Scientist: How does a binder hold a site that mixes charged side chains, exposed backbone and aromatic rings? The target is a flavin reductase family protein from an Alphaproteobacteria bacterium.

Its sequence is: MTDQPAIDSRAYRDTLGRMPTGVTIITTCNEAGERAGATVGSFTSLSLDPPLVQFSLDKTAICHPQFVESSHFAINVLAEDQTDLSGVFASKKDRPWDELSLIAGEKSAAPLLAGCVAYIECAHEATYPGGDHDIFVGRVLSLRIEGLDRRPLLFFGGAYHRLDTDVIA

The starting minibinder is: GIAEEIDKLIEKYLGSEEVPYLFYLLAMDLGIDSKEKFEEAENALKKAKEKYGMKEDVFKNLLPTLQYVYSENSPESDYEFDFI

The predicted pose of the binder on its target:
């Protein structure tokens, strides 16, 4: 008999929440011009050669099919003043694309959200199963930093945070 | 209940740097897993804001935490935060 004790979901969330993350919105657009986007905390680097990044997305997310079918997507790294935008893309409601301030991508049709710290545009390289999420791998096509004076939005302990300006001596 | 516990936490800890995390822990402990419970908690937070003079930026920090906890506990929520 190989039954293992279930990991308590509360303990999982509480423990993993002690690891601070940035906040990103992943965006895409299909050939018909239909846009999709989702707020995720799972974005991270994967490989330098070839240049790969990854994020995961819940298989039940409303926009999940659009990302499965996507050929390209963009990573919008949020700034500390973009908590409202983070919430918009974490809602189950239709995105207010016509009211959002968008900028054009350099290497893809994916919409970029104005005001972010950085943008990473990707070809959709692969998708792998990961339990209740799918893992999306992007091959980097374009990298852009919007300015050194923008500070990132953080998520830690179930709440949004800012980066402290003090450096560790 | 929900309303009493939120009121007590805000009364005791408003102004502390730890209040965002303490509120997260309380919201998780309260088991906010239905729209009815979420609305009760949201209303309690709004009342505590008025009662204890909570600044708007603090309220705007705590409300998303409540929404996040609700989204993690209930598939019926209007939210799908993906912060696991």
């Amino acid at each position: 008999m190989t039954d293992q004790p279930a990991i308590d979901s509360r303990a999982y969330r509480d423990t993993l929440g002690r690891m601070p993350t940035g906040v990103t919105i992943i965006t895409t657009c299909n050939e018909a011009g239909e846009r999709a986007g989702a707020t995720v905390g799972s974005f991270t680097s994967l490989s330098l050669d070839p240049p790969l990044v990854q994020f995961s997305l819940d298989k039940t997310a409303i926009c999940h099919p659009q990302f499965v079918e996507s050929s390209h997507f963009a990573i919008n790294v949020l700034a500390e003043d973009q908590t409202d935008l983070s919430g918009v893309f974490a809602s189950k409601k239709d995105r207010p694309w016509d009211e959002l301030s968008l900028i054009a991508g350099e290497k893809s049709a994916a919409p970029l959200l104005a005001g972010c710290v950085a943008y990473i545009e990707c070809a959709h390289e692969a998708t792998y199963p990961g339990g209740d999420h799918d893992i999306f791998v992007g091959r980097v096509l374009s990298l852009r930093i919007e300015g050194l004076d923008r500070r990132p939005l953080l998520f830690f302990g179930g709440a949004y945070h800012r980066l402290d300006t003090d450096v560790i001596a | 209940g929900i309303a009493e516990e939120i009121d007590k936490l805000i009364e005791k800890y408003l102004g502390s740097e730890e209040v965002p995390y303490l509120f997260y822990l309380l919201a998780m402990d309260l088991g906010i897993d239905s729209k009815e419970k979420f609305e009760e908690a949201e209303n309690a937070l709004k009342k505590a804001k008025e009662k204890y003079g909570m600044k708007e930026d603090v309220f705007k920090n705590l409300l998303p935490t409540l929404q996040y906890v609700y989204s993690e506990n209930s598939p019926e929520s209007d939210y799908e935060f993906d912060f696991i």

Colleague: Every structure and binding outcome here is computed, not measured. Each round mutates the parent, the best binder so far.

Scientist: Binder Ile84 ends the tail, against target His133. Would I84V be a gain or a loss for binding?

Colleague: Neither, by prediction. Valine rests on target Tyr12 instead, perhaps an even trade. The parent stays.

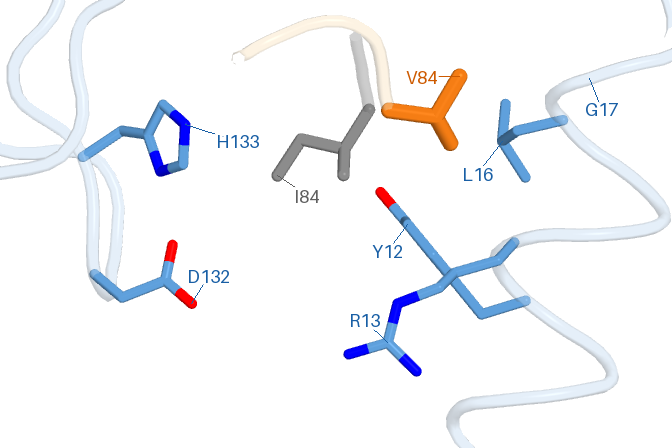
I84V near target Tyr12 and His133, with the old side chain gray, the new orange and target residues blue. Only one of the repeated predictions is pictured each time, with dashes for its possible hydrogen bonds; a bond that most other predictions lack is treated as absent in the text.

Scientist: In binder helix 2, Leu25 grazes target Arg10 and Asp14, while binder Asp29 forms a salt bridge with that arginine. Would L25W plus D29R tighten or loosen the grip?

Colleague: Loosen it greatly, in the model. The tryptophan meets target Asp14, but the bridge goes and binder Tyr21 loses its packing, despite gains elsewhere. Charge repulsion or added bulk could be responsible.

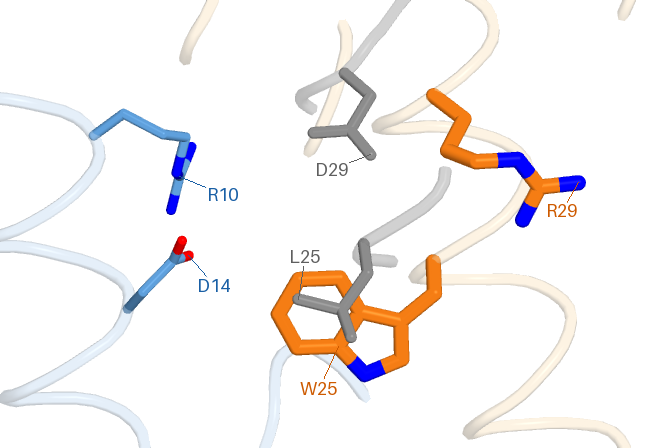
L25W and D29R beside target Arg10 and Asp14.

Scientist: In the binder's tail, Glu76 brushes target Lys92. Binder Glu80 lies against target Ala61 and Lys92 and hydrogen-bonds to the backbone of Ile62 and Ala90. Does E76A with E80F hold the target more firmly?

Colleague: No, less firmly, as predicted. Alanine still brushes the lysine; phenylalanine reaches target Asp58 but drops the Ile62 bond. Removing acids near the lysine may hurt, though the mutations aren't separated.

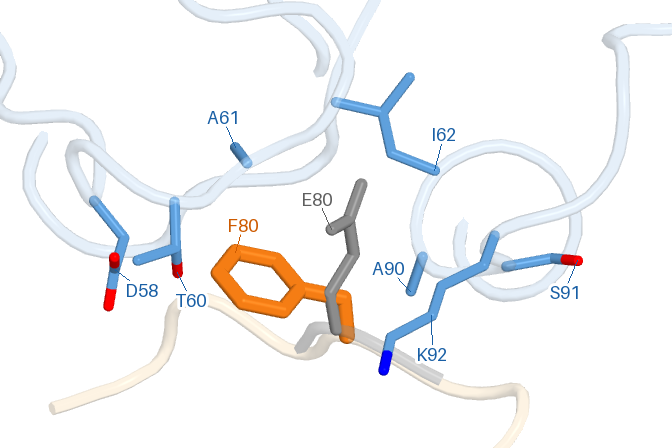
E80F among target Asp58, Ala61, Ile62 and Lys92.

Scientist: Binder Tyr24, in helix 2, hydrogen-bonds to target Asp14 and covers Gly157 and Gly158. The tail's Tyr79 skims target Ala90 through Lys92. Is binding diminished with Y24N and Y79V?

Colleague: Yes, sharply, by prediction. No reliable bound arrangement emerges, so there are no contacts to interpret. Losing a ring lying over glycines is one possible cause.

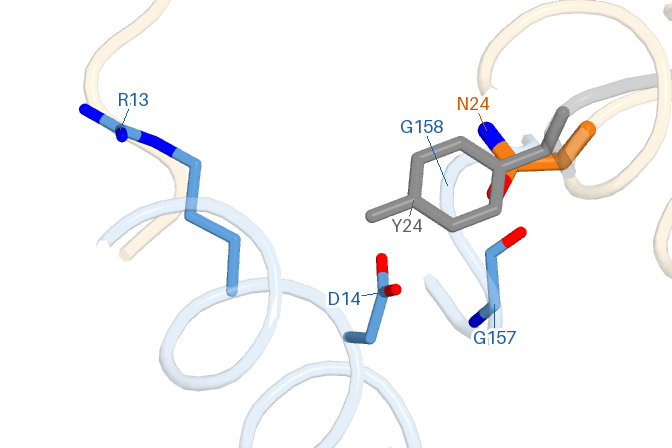
Y24N with target Asp14, Gly157 and Gly158.

Scientist: The tail's Phe81 leans on target Ala90. F81E would impair recognition: true?

Colleague: True, predicted recognition suffers badly. Glutamate still touches the alanine, but binder Asp82 and Phe83 lose target Val40. The ring may help seat its neighbours.

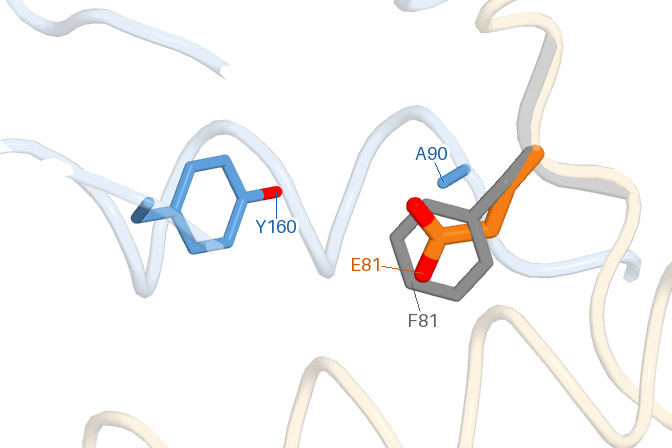
F81E near target Ala90 and Tyr160.

Scientist: Consider E80T, replacing the glutamate that spans the target's Ala61 and Lys92 loops. Does it raise, lower or preserve binding?

Colleague: Lowers it, in the model. Only the backbone bond to target Ala90 survives. Short, uncharged threonine probably cannot engage the lysine.

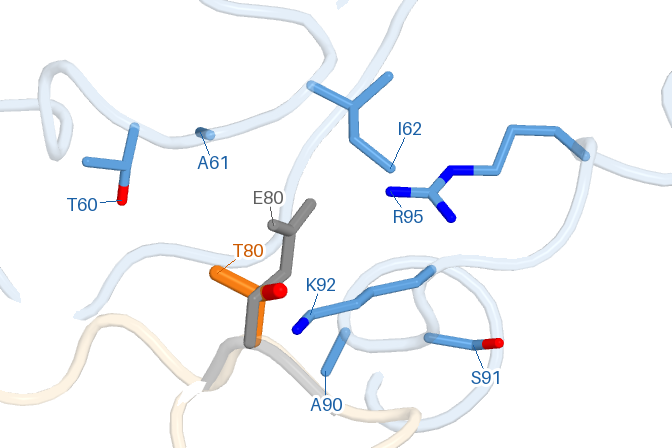
E80T among target Ala61, Ile62, Ala90 and Lys92.

Scientist: Glu72, in binder helix 4, sits against target Arg13. Is E72L a gain or a loss?

Colleague: A predicted gain, making this the new parent. Leucine keeps that contact, and binder Ile84 picks up target Tyr12. The glutamate made no salt bridge, so a nonpolar group may better suit the arginine's hydrocarbon stem.

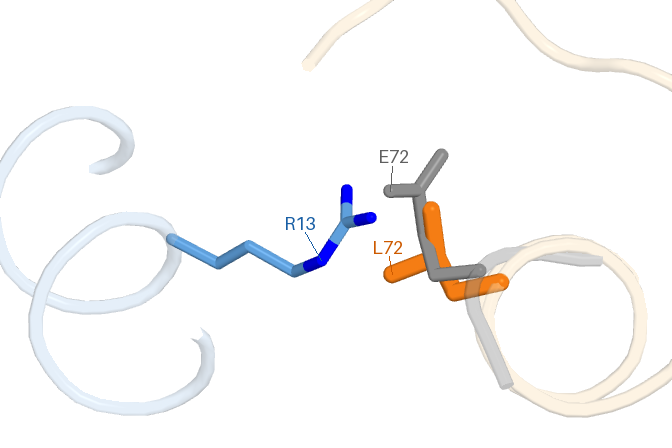
E72L beside target Arg13.

Scientist: Glu42, in binder helix 3, has no lasting target contact; Pro64, in binder helix 4, touches target Tyr160. Would E42K with P64F tighten or loosen the grip?

Colleague: Tighten it, the predictions say, and both carry forward. Phenylalanine nestles against target Phe155, Ala159 and Tyr160, while some other contacts shift. The lysine stays off the interface, so the ring is the likelier cause, though neither mutation is tested alone.

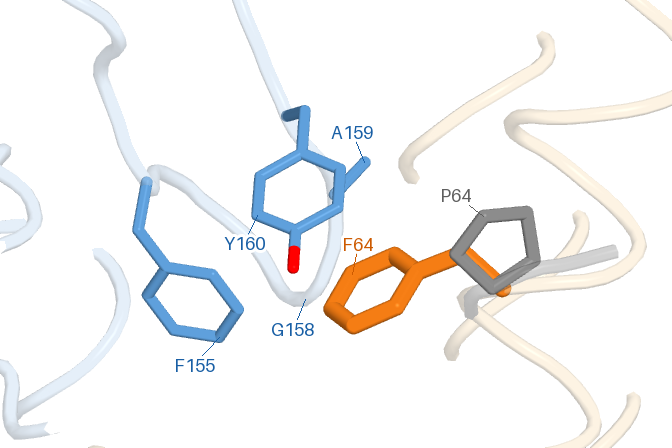
P64F with target Phe155, Ala159 and Tyr160.

Scientist: Binder Glu80 now contacts target Ala61, Ile62, Ala90 and Lys92. Does E80D leave the target bound more firmly than the parent does?

Colleague: No, about as firmly in the model, so glutamate stays. Aspartate keeps only target Ala90 and Lys92. Given threonine's result, negative charge seems more important than the Ile62 bond, although the parent has changed since.

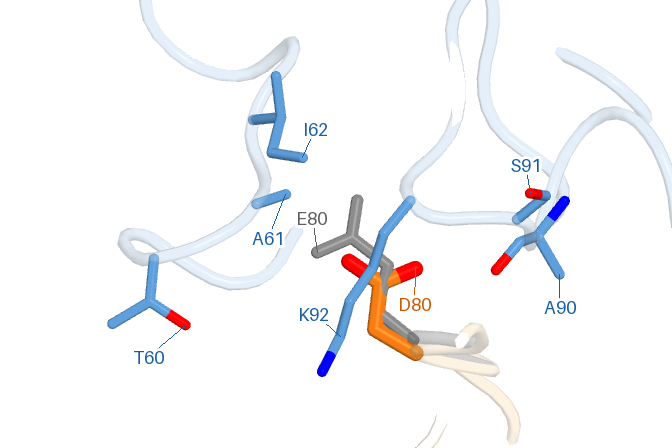
E80D among target Ala61, Ile62, Ala90 and Lys92.

Scientist: Binder Asp29 pairs with target Arg10. Is binding diminished in the D29T variant?

Colleague: No, predicted binding is undiminished, and the parent stands. Threonine hydrogen-bonds to the arginine, apparently an adequate substitute for the salt bridge.

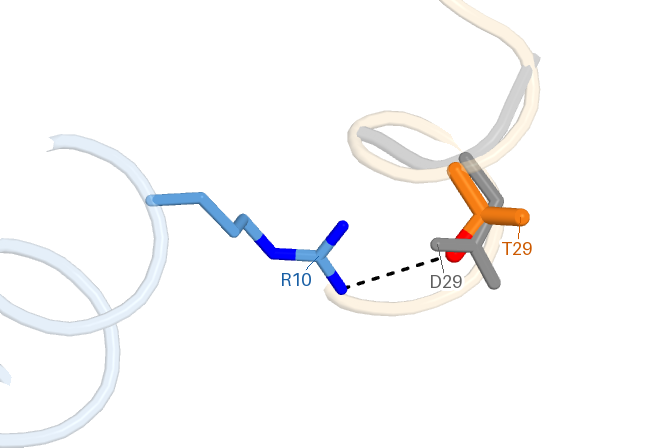
D29T beside target Arg10.

Scientist: Lys60, in binder helix 4, forms a salt bridge with target Asp84, and binder Tyr79 now rests on target Gly87, Ala90 and Ser91. K60E with Y79N would impair recognition: true?

Colleague: Not true; modelled recognition stays steady, and neither is kept. The bridge disappears and asparagine only skims the target. The contacts don't explain this tolerance.

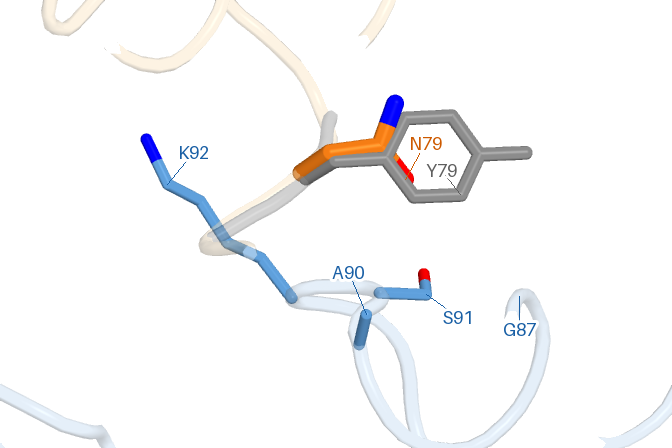
Y79N near target Gly87, Ala90 and Ser91.

Scientist: The tail's Asp78 bonds backbone to backbone with target Lys92. Does D78E raise, lower or preserve binding?

Colleague: Preserves it, by prediction, so aspartate remains. Glutamate keeps that bond and adds a salt bridge to target Lys93, whose value competing water may offset.

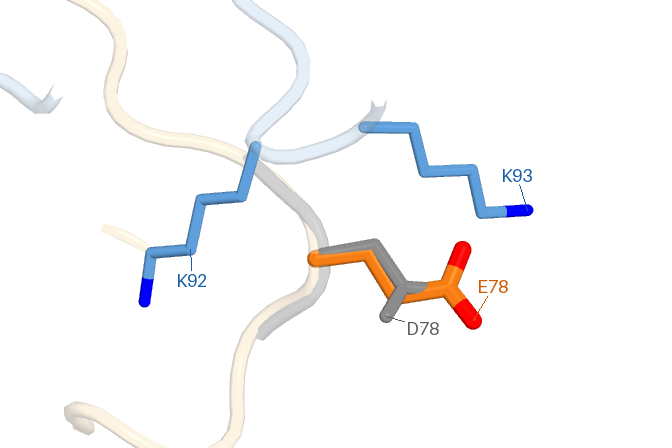
D78E with target Lys92 and Lys93.

Scientist: The tail's Phe83 sits among target Val23, Thr39, Val40, Gly41 and Phe155. Would F83I be a gain or a loss?

Colleague: A predicted loss. Isoleucine gives up target Thr39 and Val40, and binder Ile84 shifts from target His133 toward Arg13 and Leu16. The smaller side chain probably underfills this pocket.

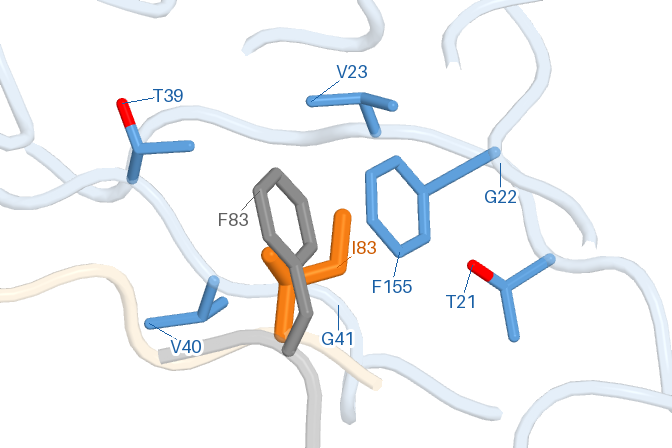
F83I among target Val23, Thr39, Val40 and Phe155.

Scientist: Binder Tyr79 still lies on target Gly87, Ala90 and Ser91. Would Y79F tighten or loosen the grip?

Colleague: Neither is expected, so tyrosine stays. Phenylalanine makes the same contacts, suggesting the hydroxyl adds little.

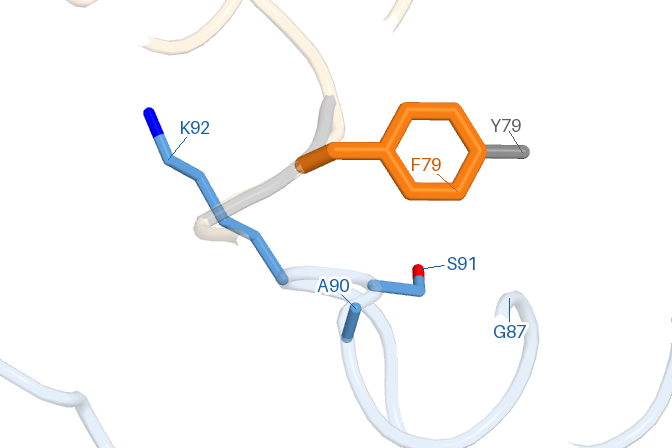
Y79F near target Gly87, Ala90 and Ser91.

Scientist: The tail's Pro75 hydrogen-bonds through its backbone to target Lys92. Does P75Q hold the target more firmly?

Colleague: No, about as firmly, as computed, and it isn't adopted. Glutamine retains the bond, which presumably needs no particular side chain.

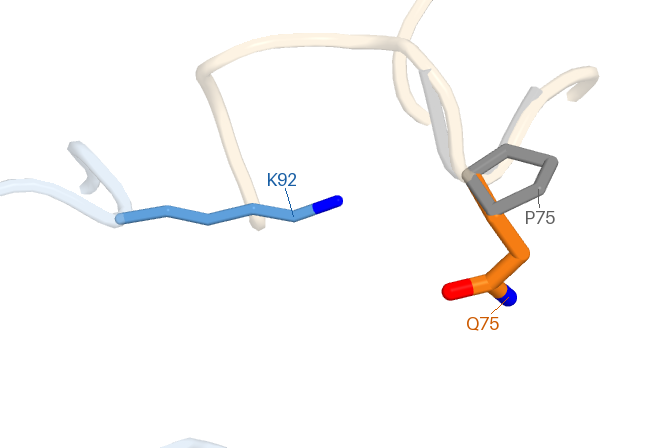
P75Q beside target Lys92.

Scientist: Which design is best overall?

Colleague: The one carrying E42K, P64F and E72L. It is predicted to bind far better than the start, with a confidently modelled interface.

Its sequence is: GIAEEIDKLIEKYLGSEEVPYLFYLLAMDLGIDSKEKFEEAKNALKKAKEKYGMKEDVFKNLLFTLQYVYSLNSPESDYEFDFI

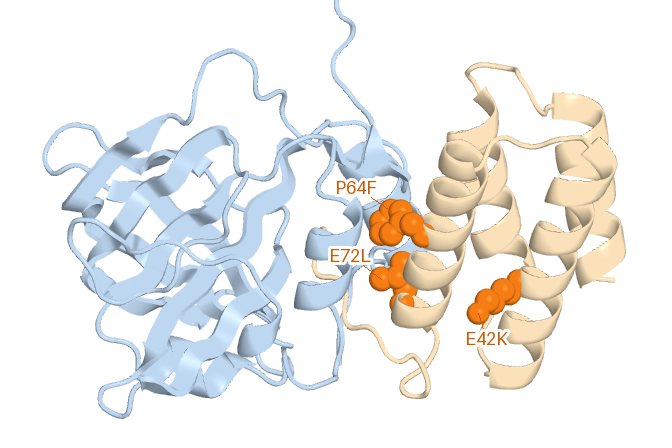
The final complex, with the target pale blue, the binder pale orange and the mutated side chains as orange spheres.

Scientist: What does this target want from a binder?

Colleague: The predictions favor aromatic rings at binder positions 81, against target Ala90; 83, in the pocket by target Val23; and probably 64, against target Phe155 and Tyr160. They prefer leucine at binder position 72, beside target Arg13, and an acid at 80, near target Lys92. Binder Tyr24 and a partner for target Arg10 at binder position 29 look worth keeping, though the losses there come from paired mutations.

Binder positions 75, 78, 79 and 84 tolerate the substitutions tried. Avoid an acid at 81, a smaller side chain at 83, neutralizing 80, and combining tryptophan at 25 with arginine at 29.